User: What does a binder do with a surface where greasy helices lie right beside charged side chains? The target is the RiboL-PSP-HEPN domain-containing protein from Actinorugispora endophytica.

Target sequence: MNHAVVLRLASEFQGFSRQLHTESLDFLKGRLLPGQPQFWTYLLVPYTKASILNTGNATAKALAEDFGLFGVLLWEKLRQTYPGQVDAWRRELNWLNKARNALAHEDYNQLVKLTADSVSIDDARARKWKTVLDELTEGIDRIVGDHFGIVFGVRPW

Starting 76-residue minibinder: ELKKLFEKAMENMDDDEREELKAAFRQYMRARKIVEELKEKEKSFTPEEREETRNFIKFFYSILANLEDKFEEVVQ

Co-folded model of the target and the binder:
Amino acid sequence: MNHAVVLRLASEFQGFSRQLHTESLDFLKGRLLPGQPQFWTYLLVPYTKASILNTGNATAKALAEDFGLFGVLLWEKLRQTYPGQVDAWRRELNWLNKARNALAHEDYNQLVKLTADSVSIDDARARKWKTVLDELTEGIDRIVGDHFGIVFGVRPW
Amino acid sequence: ELKKLFEKAMENMDDDEREELKAAFRQYMRARKIVEELKEKEKSFTPEEREETRNFIKFFYSILANLEDKFEEVVQ
């Protein structure tokens, strides 16, 4: 039961991250590249084919690097906006992704390691991850929208 | 050079701060490479394509400038 919830939480956050990145790219294209669509496919490879979020987990590193090409230092802005919370959010996200990978690959040694670090995959931890991901989702959405508002004078959302 | 200065600054950082700086450095290098490639490629573009390319290049120059300011603060 808890394994399925953990896998679902990780998958939903990954989906959010990819969708926000796609929406961000669509907004950027409308502001900077109003011309020929086929020409842009060529210019936008760093945001598409080379995107880290498209091929892997929504880790702190992947979020930082992919959203960084929009000009935002994501974790720095999150830490400024939510002081005292973000270090825990980042740590829990790292543990969630380790748990997701261990469960998906049936890596029992890694599951034992997580439990030894007091990261037991139980109802309480699943609820904590749900709360952390909800807060982080809201925070990322706000920071990215604010960033575009500053850069372009209009918020995309 | 710049990489050595970052390694020294990172010795006093926690793991999260180090990863944030590394991500910023990678973004700087990616943005520089993109600008260099676009400036070379735009020589063969039509006037309309060149204008849009320059809007895109200006966007990356603002990213580079902001990152350079951050790096100077970190390595002082």
């Amino acid at each position: 039961m808890n394994h399925a919830v953990v896998l679902r939480l990780a998958s939903e956050f990954q989906g959010f991250s990819r969708q926000l990145h796609t929406e961000s790219l669509d907004f950027l294209k409308g502001r900077l590249l109003p011309g020929q669509p086929q020409f842009w496919t060529y210019l936008l490879v760093p945001y598409t084919k080379a995107s880290i979020l498209n091929t892997g987990n929504a880790t702190a590193k992947a979020l930082a690097e992919d959203f960084g090409l929009f000009g935002v230092l994501l974790w720095e802005k999150l830490r400024q906006t939510y002081p005292g919370q973000v270090d825990a959010w980042r740590r829990e996200l790292n543990w969630l992704n380790k748990a997701r990978n261990a469960l998906a690959h049936e890596d029992y040694n890694q599951l034992v390691k997580l439990t030894a670090d007091s990261v037991s995959i139980d109802d309480a931890r699943a609820r904590k991850w749900k709360t952390v991901l909800d807060e982080l989702t809201e925070g990322i959405d706000r920071i990215v929208g604010d960033h575009f508002g500053i850069v372009f004078g209009v918020r995309p959302w | 050079e710049l990489k050595k200065l970052f390694e020294k600054a990172m010795e006093n950082m926690d793991d999260d701060e180090r990863e944030e700086l590394k991500a910023a450095f990678r973004q700087y290098m990616r943005a520089r490479k993109i600008v260099e490639e676009l400036k070379e490629k735009e020589k063969s573009f039509t006037p309309e394509e060149r204008e849009e390319t320059r809007n895109f290049i200006k966007f990356f120059y603002s990213i580079l400038a902001n990152l350079e300011d951050k790096f100077e603060e970190v390595v002082q």

Reply: It must cover leucines and aromatic rings without stranding charges away from water or a partner. Here its second and third helices face the site. All structures and outcomes discussed are computed, not measured.

User: What happens with binder Arg30 to Lys and Glu49 to Phe?

Reply: This mutant is predicted to bind worse than the start. Lys30, on helix 2, gains a salt bridge to target Glu65 but loses arginine's hydrogen bond to the target's Pro46 backbone. Phe49, on helix 3, meets target Phe39 as glutamate did. Either substitution could be responsible.

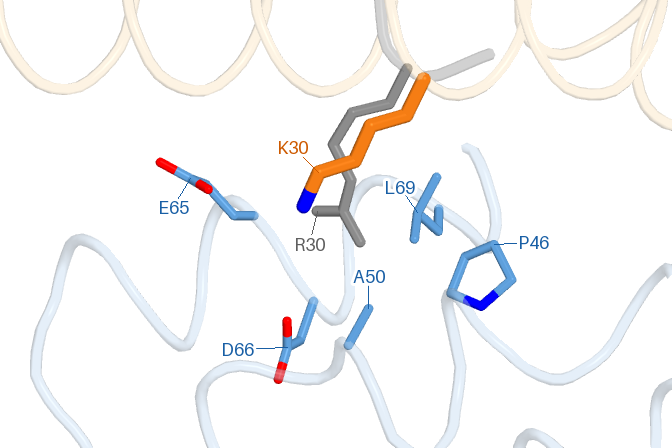
Arg30 to Lys near target Pro46, Glu65 and Leu69, with the old side chain gray, the new orange and target residues blue. Dashes in these pictures mark polar contacts in a single prediction; some don't hold up in repeat predictions, and the text doesn't count them.

User: And Lys70 to Glu?

Reply: It is predicted to be severely deleterious, leaving no reliable bound arrangement. Lys70, on helix 3, lies against target Leu73 and pairs with target Glu76, so reversing its charge probably turns attraction into repulsion.

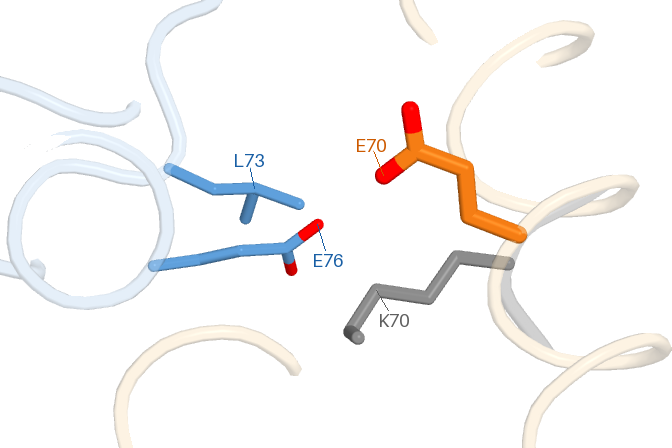
Lys70 to Glu, overlaid on the earlier pose, beside target Leu73 and Glu76.

User: What about Glu20 to Arg with Arg30 to Leu?

Reply: The pair is predicted to weaken binding greatly, and the binder's placement becomes uncertain. Glu20, on helix 2, bridges target Arg79 and Arg90, which would likely repel an arginine. Leu30 also cannot make arginine's hydrogen bond.

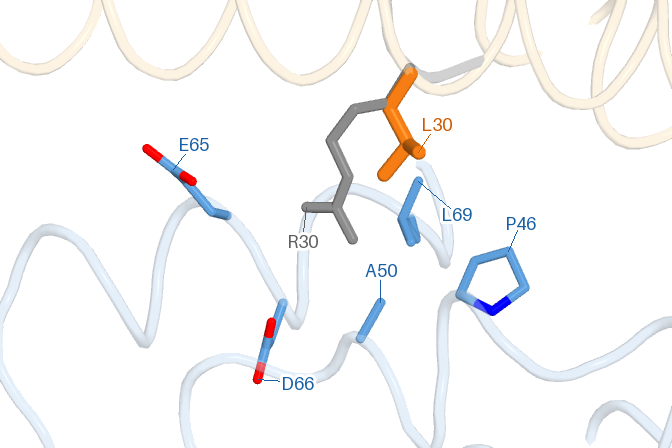
Arg30 to Leu, overlaid on the earlier pose, near target Pro46, Glu65 and Leu69.

User: How does Glu52 to Val fare?

Reply: It is predicted to strengthen binding, and this mutant becomes the working design. Glu52, on helix 3, touched target Leu33 and hydrogen-bonded to the target's Gly35 backbone. Valine instead rests against target Phe39, suggesting that this patch favors a nonpolar neighbor over a charge.

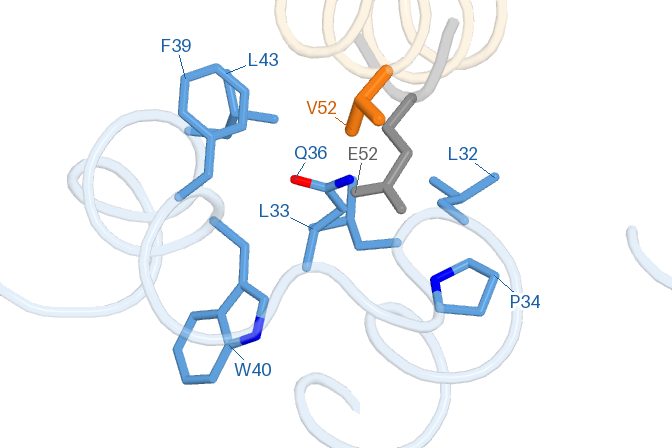
Glu52 to Val near target Leu33, Phe39 and Trp40.

User: Suppose Arg30 goes to Glu, Phe59 to Tyr and Phe60 to Leu.

Reply: The mutant is predicted to bind far worse, with no dependable placement. Arg30 now donates a hydrogen bond to the target's Glu65 backbone, which glutamate cannot do. On helix 3, Phe59 nestles among target Leu28, Leu32, Phe70 and Phe152, where a hydroxyl may be unwelcome, while Leu60 removes a ring from target Tyr47. Their separate costs are unknown.

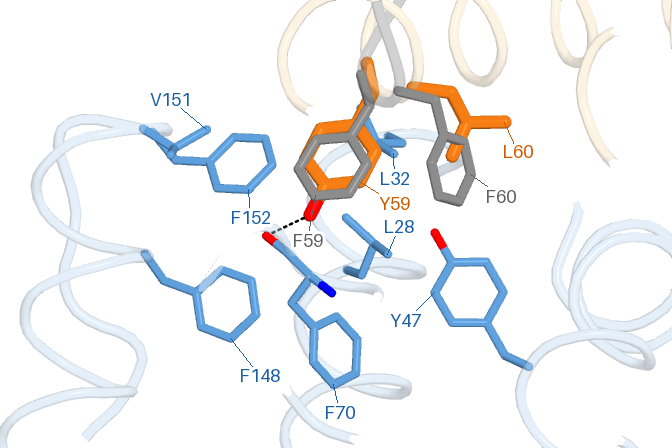
Phe59 to Tyr and Phe60 to Leu near target Leu28, Tyr47, Phe70 and Phe152.

User: What of Gln27 to His with Leu38 to Val?

Reply: Together they are predicted to be harmful. On helix 2, His27 trades glutamine's hydrogen bond with the target's Gly68 backbone for one with that of Glu65. Residue 38 only grazes target Leu43 either way. Binder Phe56 loses contact with target Tyr47, which may contribute.

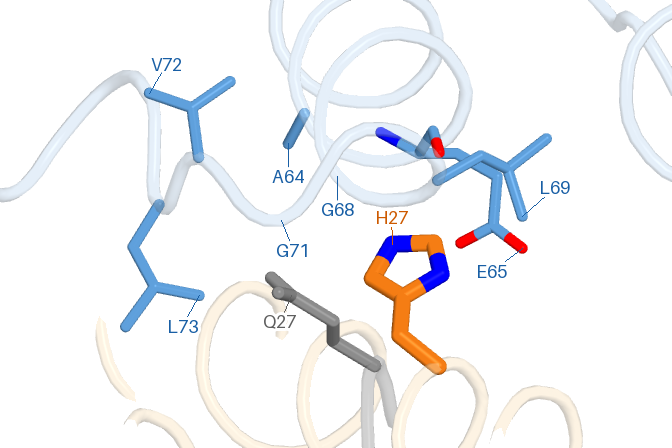
Gln27 to His beside target Glu65 and Gly68.

User: And Ala24 to Leu alone?

Reply: That is predicted to be very harmful. Both side chains merely brush target Leu73 from helix 2, while binder Leu67 loses its contact there. Extra bulk might disturb the binder's helices, but the contacts hardly explain so large an effect.

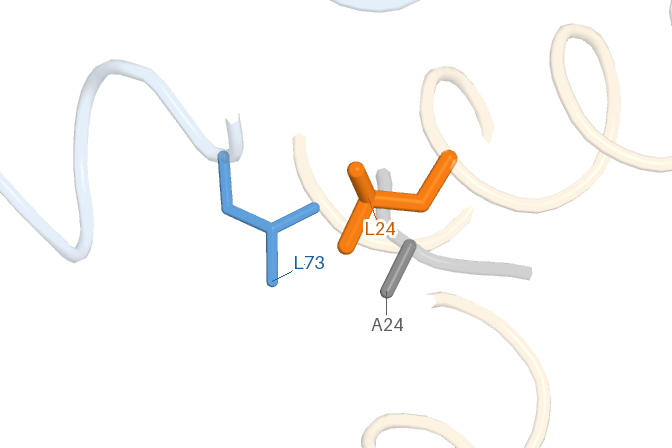
Ala24 to Leu beside target Leu73.

User: What about Arg30 to Val, Phe45 to Val and Phe60 to Trp?

Reply: These are predicted to weaken binding drastically, and no convincing complex emerges. Val30 gives up arginine's hydrogen bond, Val45 removes the loop's ring from target Phe39, and Trp60 may crowd target Tyr47. None is isolated as the cause.

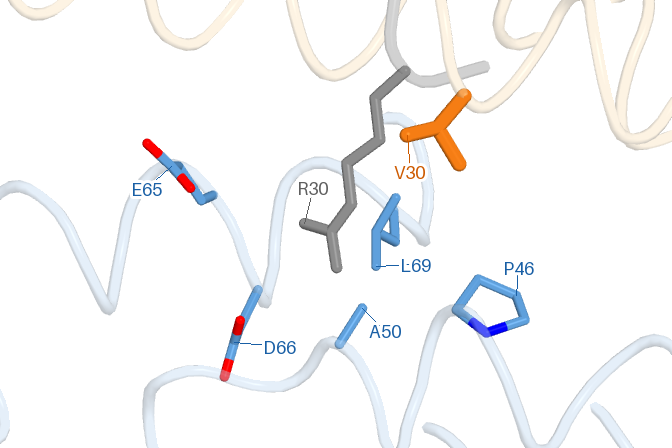
Arg30 to Val near target Pro46, Glu65 and Leu69.

User: How about Ala23 to Ile with Leu67 to Tyr?

Reply: This pair is predicted to be beneficial and is carried forward. Where alanine had no lasting contact, Ile23 reaches from helix 2 to target Lys61, Ala64 and Glu65; even charged residues offer carbon stems to lean on. Tyr67, on helix 3, keeps leucine's contact with target Leu73 and adds a hydrogen bond to the target's Gly68 backbone. Either or both may help.

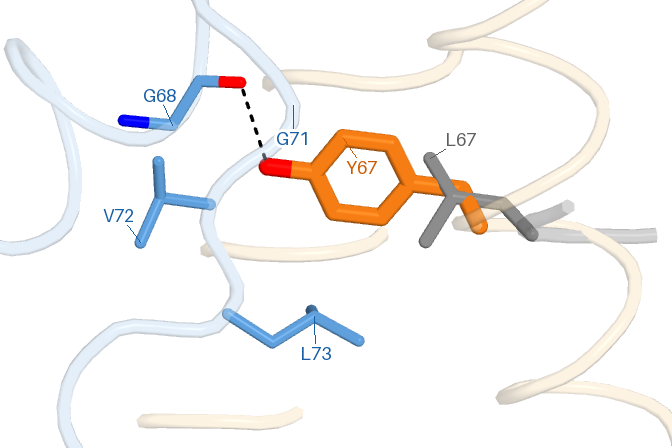
Leu67 to Tyr beside target Gly68 and Leu73.

User: What follows from Asp16 to Asn, Glu20 to Asp and Ile63 to Val?

Reply: The mutant is predicted to bind better and becomes the working design. Asn16, on helix 2, still touches target Arg90 but forfeits a salt bridge. Asp20 keeps both arginine partners while leaving target Trp75. Val63, on helix 3, retains target Phe70 and Gly71, and binder Phe60 gains target Leu69. Shorter side chains may allow a closer fit, though the contacts leave this open.

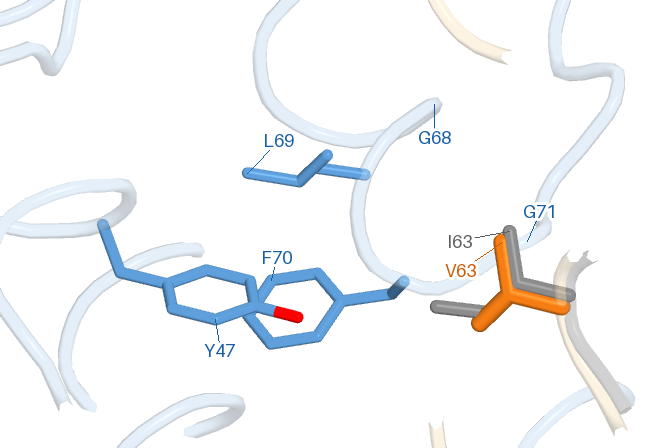
Ile63 to Val beside target Phe70 and Gly71.

User: And Gln27 to His, Met29 to Leu and Ile34 to Arg?

Reply: These helix 2 substitutions are predicted to be deleterious. His27 adds hydrogen bonds to target Glu65, and residue 29 remains out of steady contact. Arg34 bonds to the target's Tyr42 backbone but abandons target Leu69, as does binder Phe60. Binder Arg30 also loses its bond to the target's Pro46 backbone. The new polar contacts apparently fail to compensate.

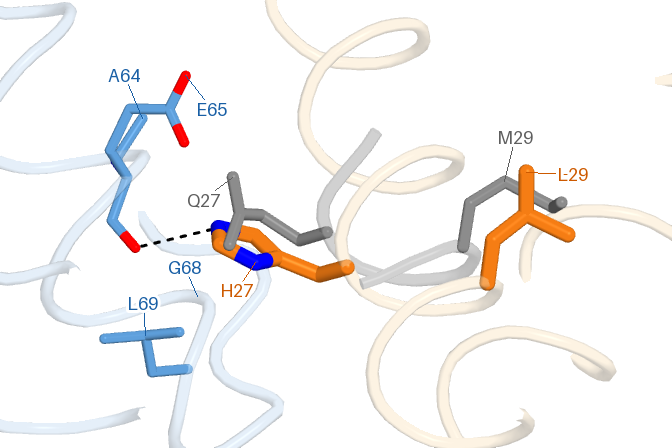
Gln27 to His and Met29 to Leu, with target Glu65, Gly68 and Leu69.

User: What if Gln27 to His comes with Glu49 to Gln and Tyr67 to Phe?

Reply: That mutant is predicted to bind worse. His27 again bonds to target Glu65, and Gln49 stays on target Phe39. Phe67 keeps target Leu73 but lacks the hydroxyl to bond with the target's Gly68 backbone. That loss may matter, as may His27, which has fared poorly in each combination.

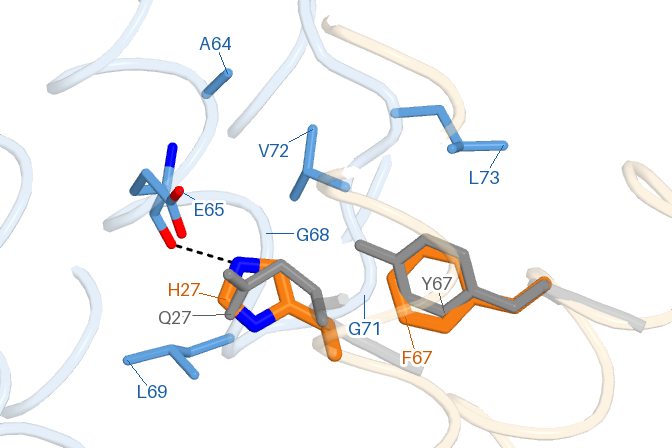
Gln27 to His and Tyr67 to Phe near target Glu65, Gly68 and Leu73.

User: How do Leu38 to Tyr and Glu49 to Asp fare?

Reply: They are predicted to be neutral and are not kept. Where leucine only skimmed target Leu43, Tyr38 contacts both it and Tyr42, and bonds to the Leu43 backbone. Asp49 still meets target Phe39. Added contacts need not bring a net gain.

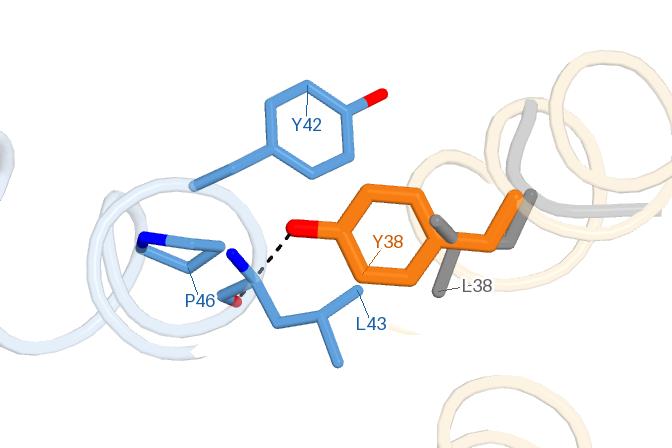
Leu38 to Tyr beside target Tyr42 and Leu43.

User: And Thr53 to Glu with Phe56 to Tyr?

Reply: This helix 3 pair is predicted to be harmless, so the working design stands. Tyr56 keeps target Leu43, Leu44 and Tyr47, adding Trp40 and a hydrogen bond to the Leu43 backbone. Glu53 lies against target Phe39, which threonine scarcely reached. A charge beside that ring might offset a gain.

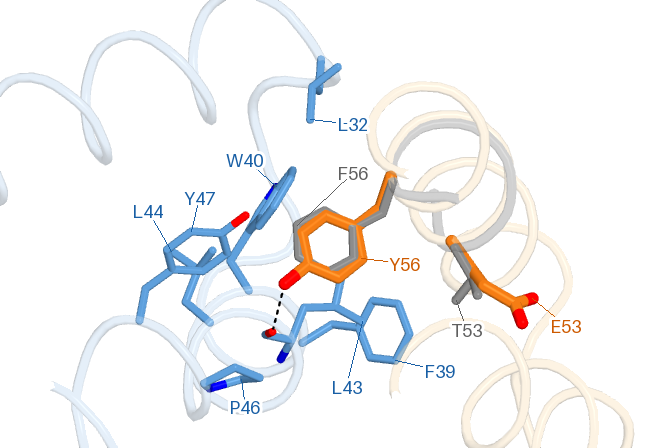
Phe56 to Tyr and Thr53 to Glu near target Phe39, Trp40, Leu43 and Tyr47.

User: What about Phe6 to Leu with Phe56 to Tyr?

Reply: This pairing is predicted to be helpful and joins the working design. Tyr56 again retains phenylalanine's contacts and bonds to the target's Leu43 backbone, now also reaching target Leu32. Residue 6, on helix 1, has no lasting target contact before or after. Tyrosine is the plausible contributor, but Leu6 could act through the binder's fold.

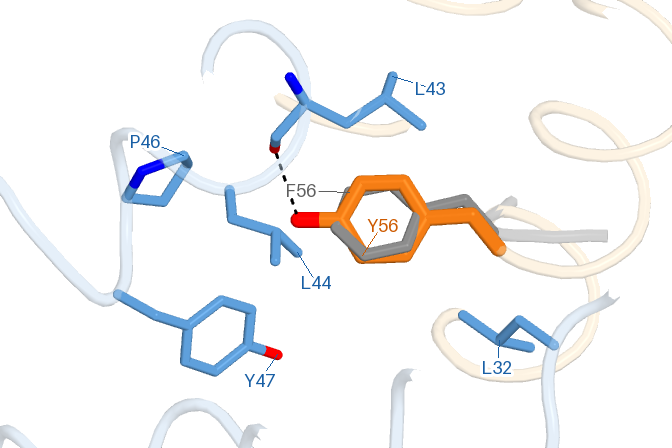
Phe56 to Tyr among target Leu32, Leu43, Leu44 and Tyr47.

User: Does Asn55 to Val matter?

Reply: It is predicted to be neutral and is left out. Valine, on helix 3, settles against target Leu32, which asparagine only brushed. This contact may be too peripheral to count.

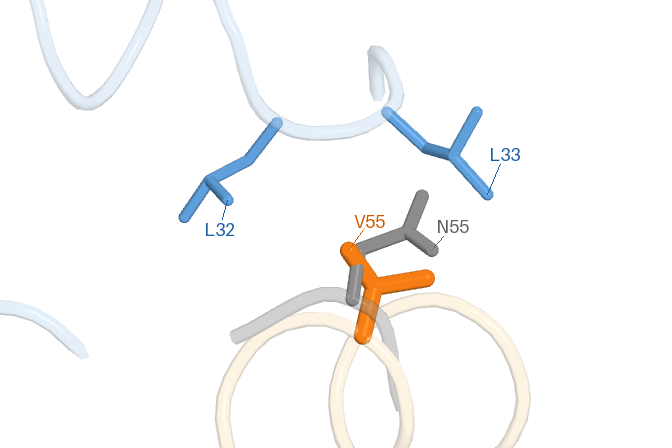
Asn55 to Val beside target Leu32 and Leu33.

User: And Ala24 to Leu with Arg30 to His?

Reply: The mutant is predicted to bind much worse. Leu24 now reaches target Leu73, but His30 nearly loses arginine's contact with target Leu69, and binder Ile34 and Phe60 lose theirs. Leu24 was already costly alone, so histidine's share is unclear.

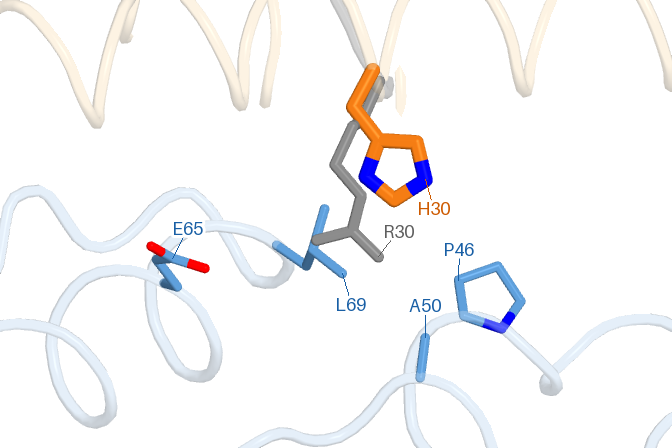
Arg30 to His near target Glu65 and Leu69.

User: Which design comes out best, and what does this target want?

Reply: The best carries Leu6, Asn16, Asp20, Ile23, Val52, Tyr56, Val63 and Tyr67. It is predicted to bind far better than the start, with a confidently modelled interface.

Final sequence: ELKKLLEKAMENMDDNEREDLKIAFRQYMRARKIVEELKEKEKSFTPEEREVTRNYIKFFYSVLANYEDKFEEVVQ

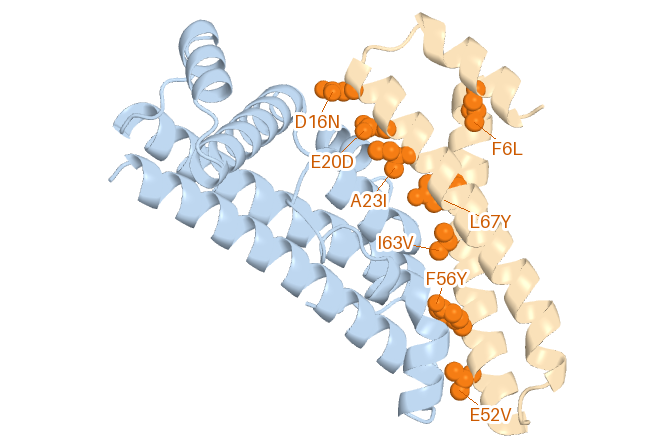
The final complex, with the target pale blue, the binder pale orange and side chains changed from the start as orange spheres.

The predictions favor nonpolar coverage from helix 3: binder Val52 against target Phe39 and Trp40, Phe59 among target Leu28, Phe70 and Phe152, Phe60 on target Tyr47, and Val63 on target Phe70. Binder Phe45 and Ile23 extend that coverage. Tyrosines at binder positions 56 and 67 combine packing with hydrogen bonds to the target backbone, though neither was tested alone.

They also favor matched charges: an acid at binder position 20 for target Arg79 and Arg90, and Lys70 for target Glu76. Binder Arg30, over target Leu69, is best retained, since every mutant replacing it fared worse, always alongside other substitutions. The predictions argue most directly against glutamate at binder position 70 and leucine at 24, and more tentatively against arginine at 20 and histidine at 27.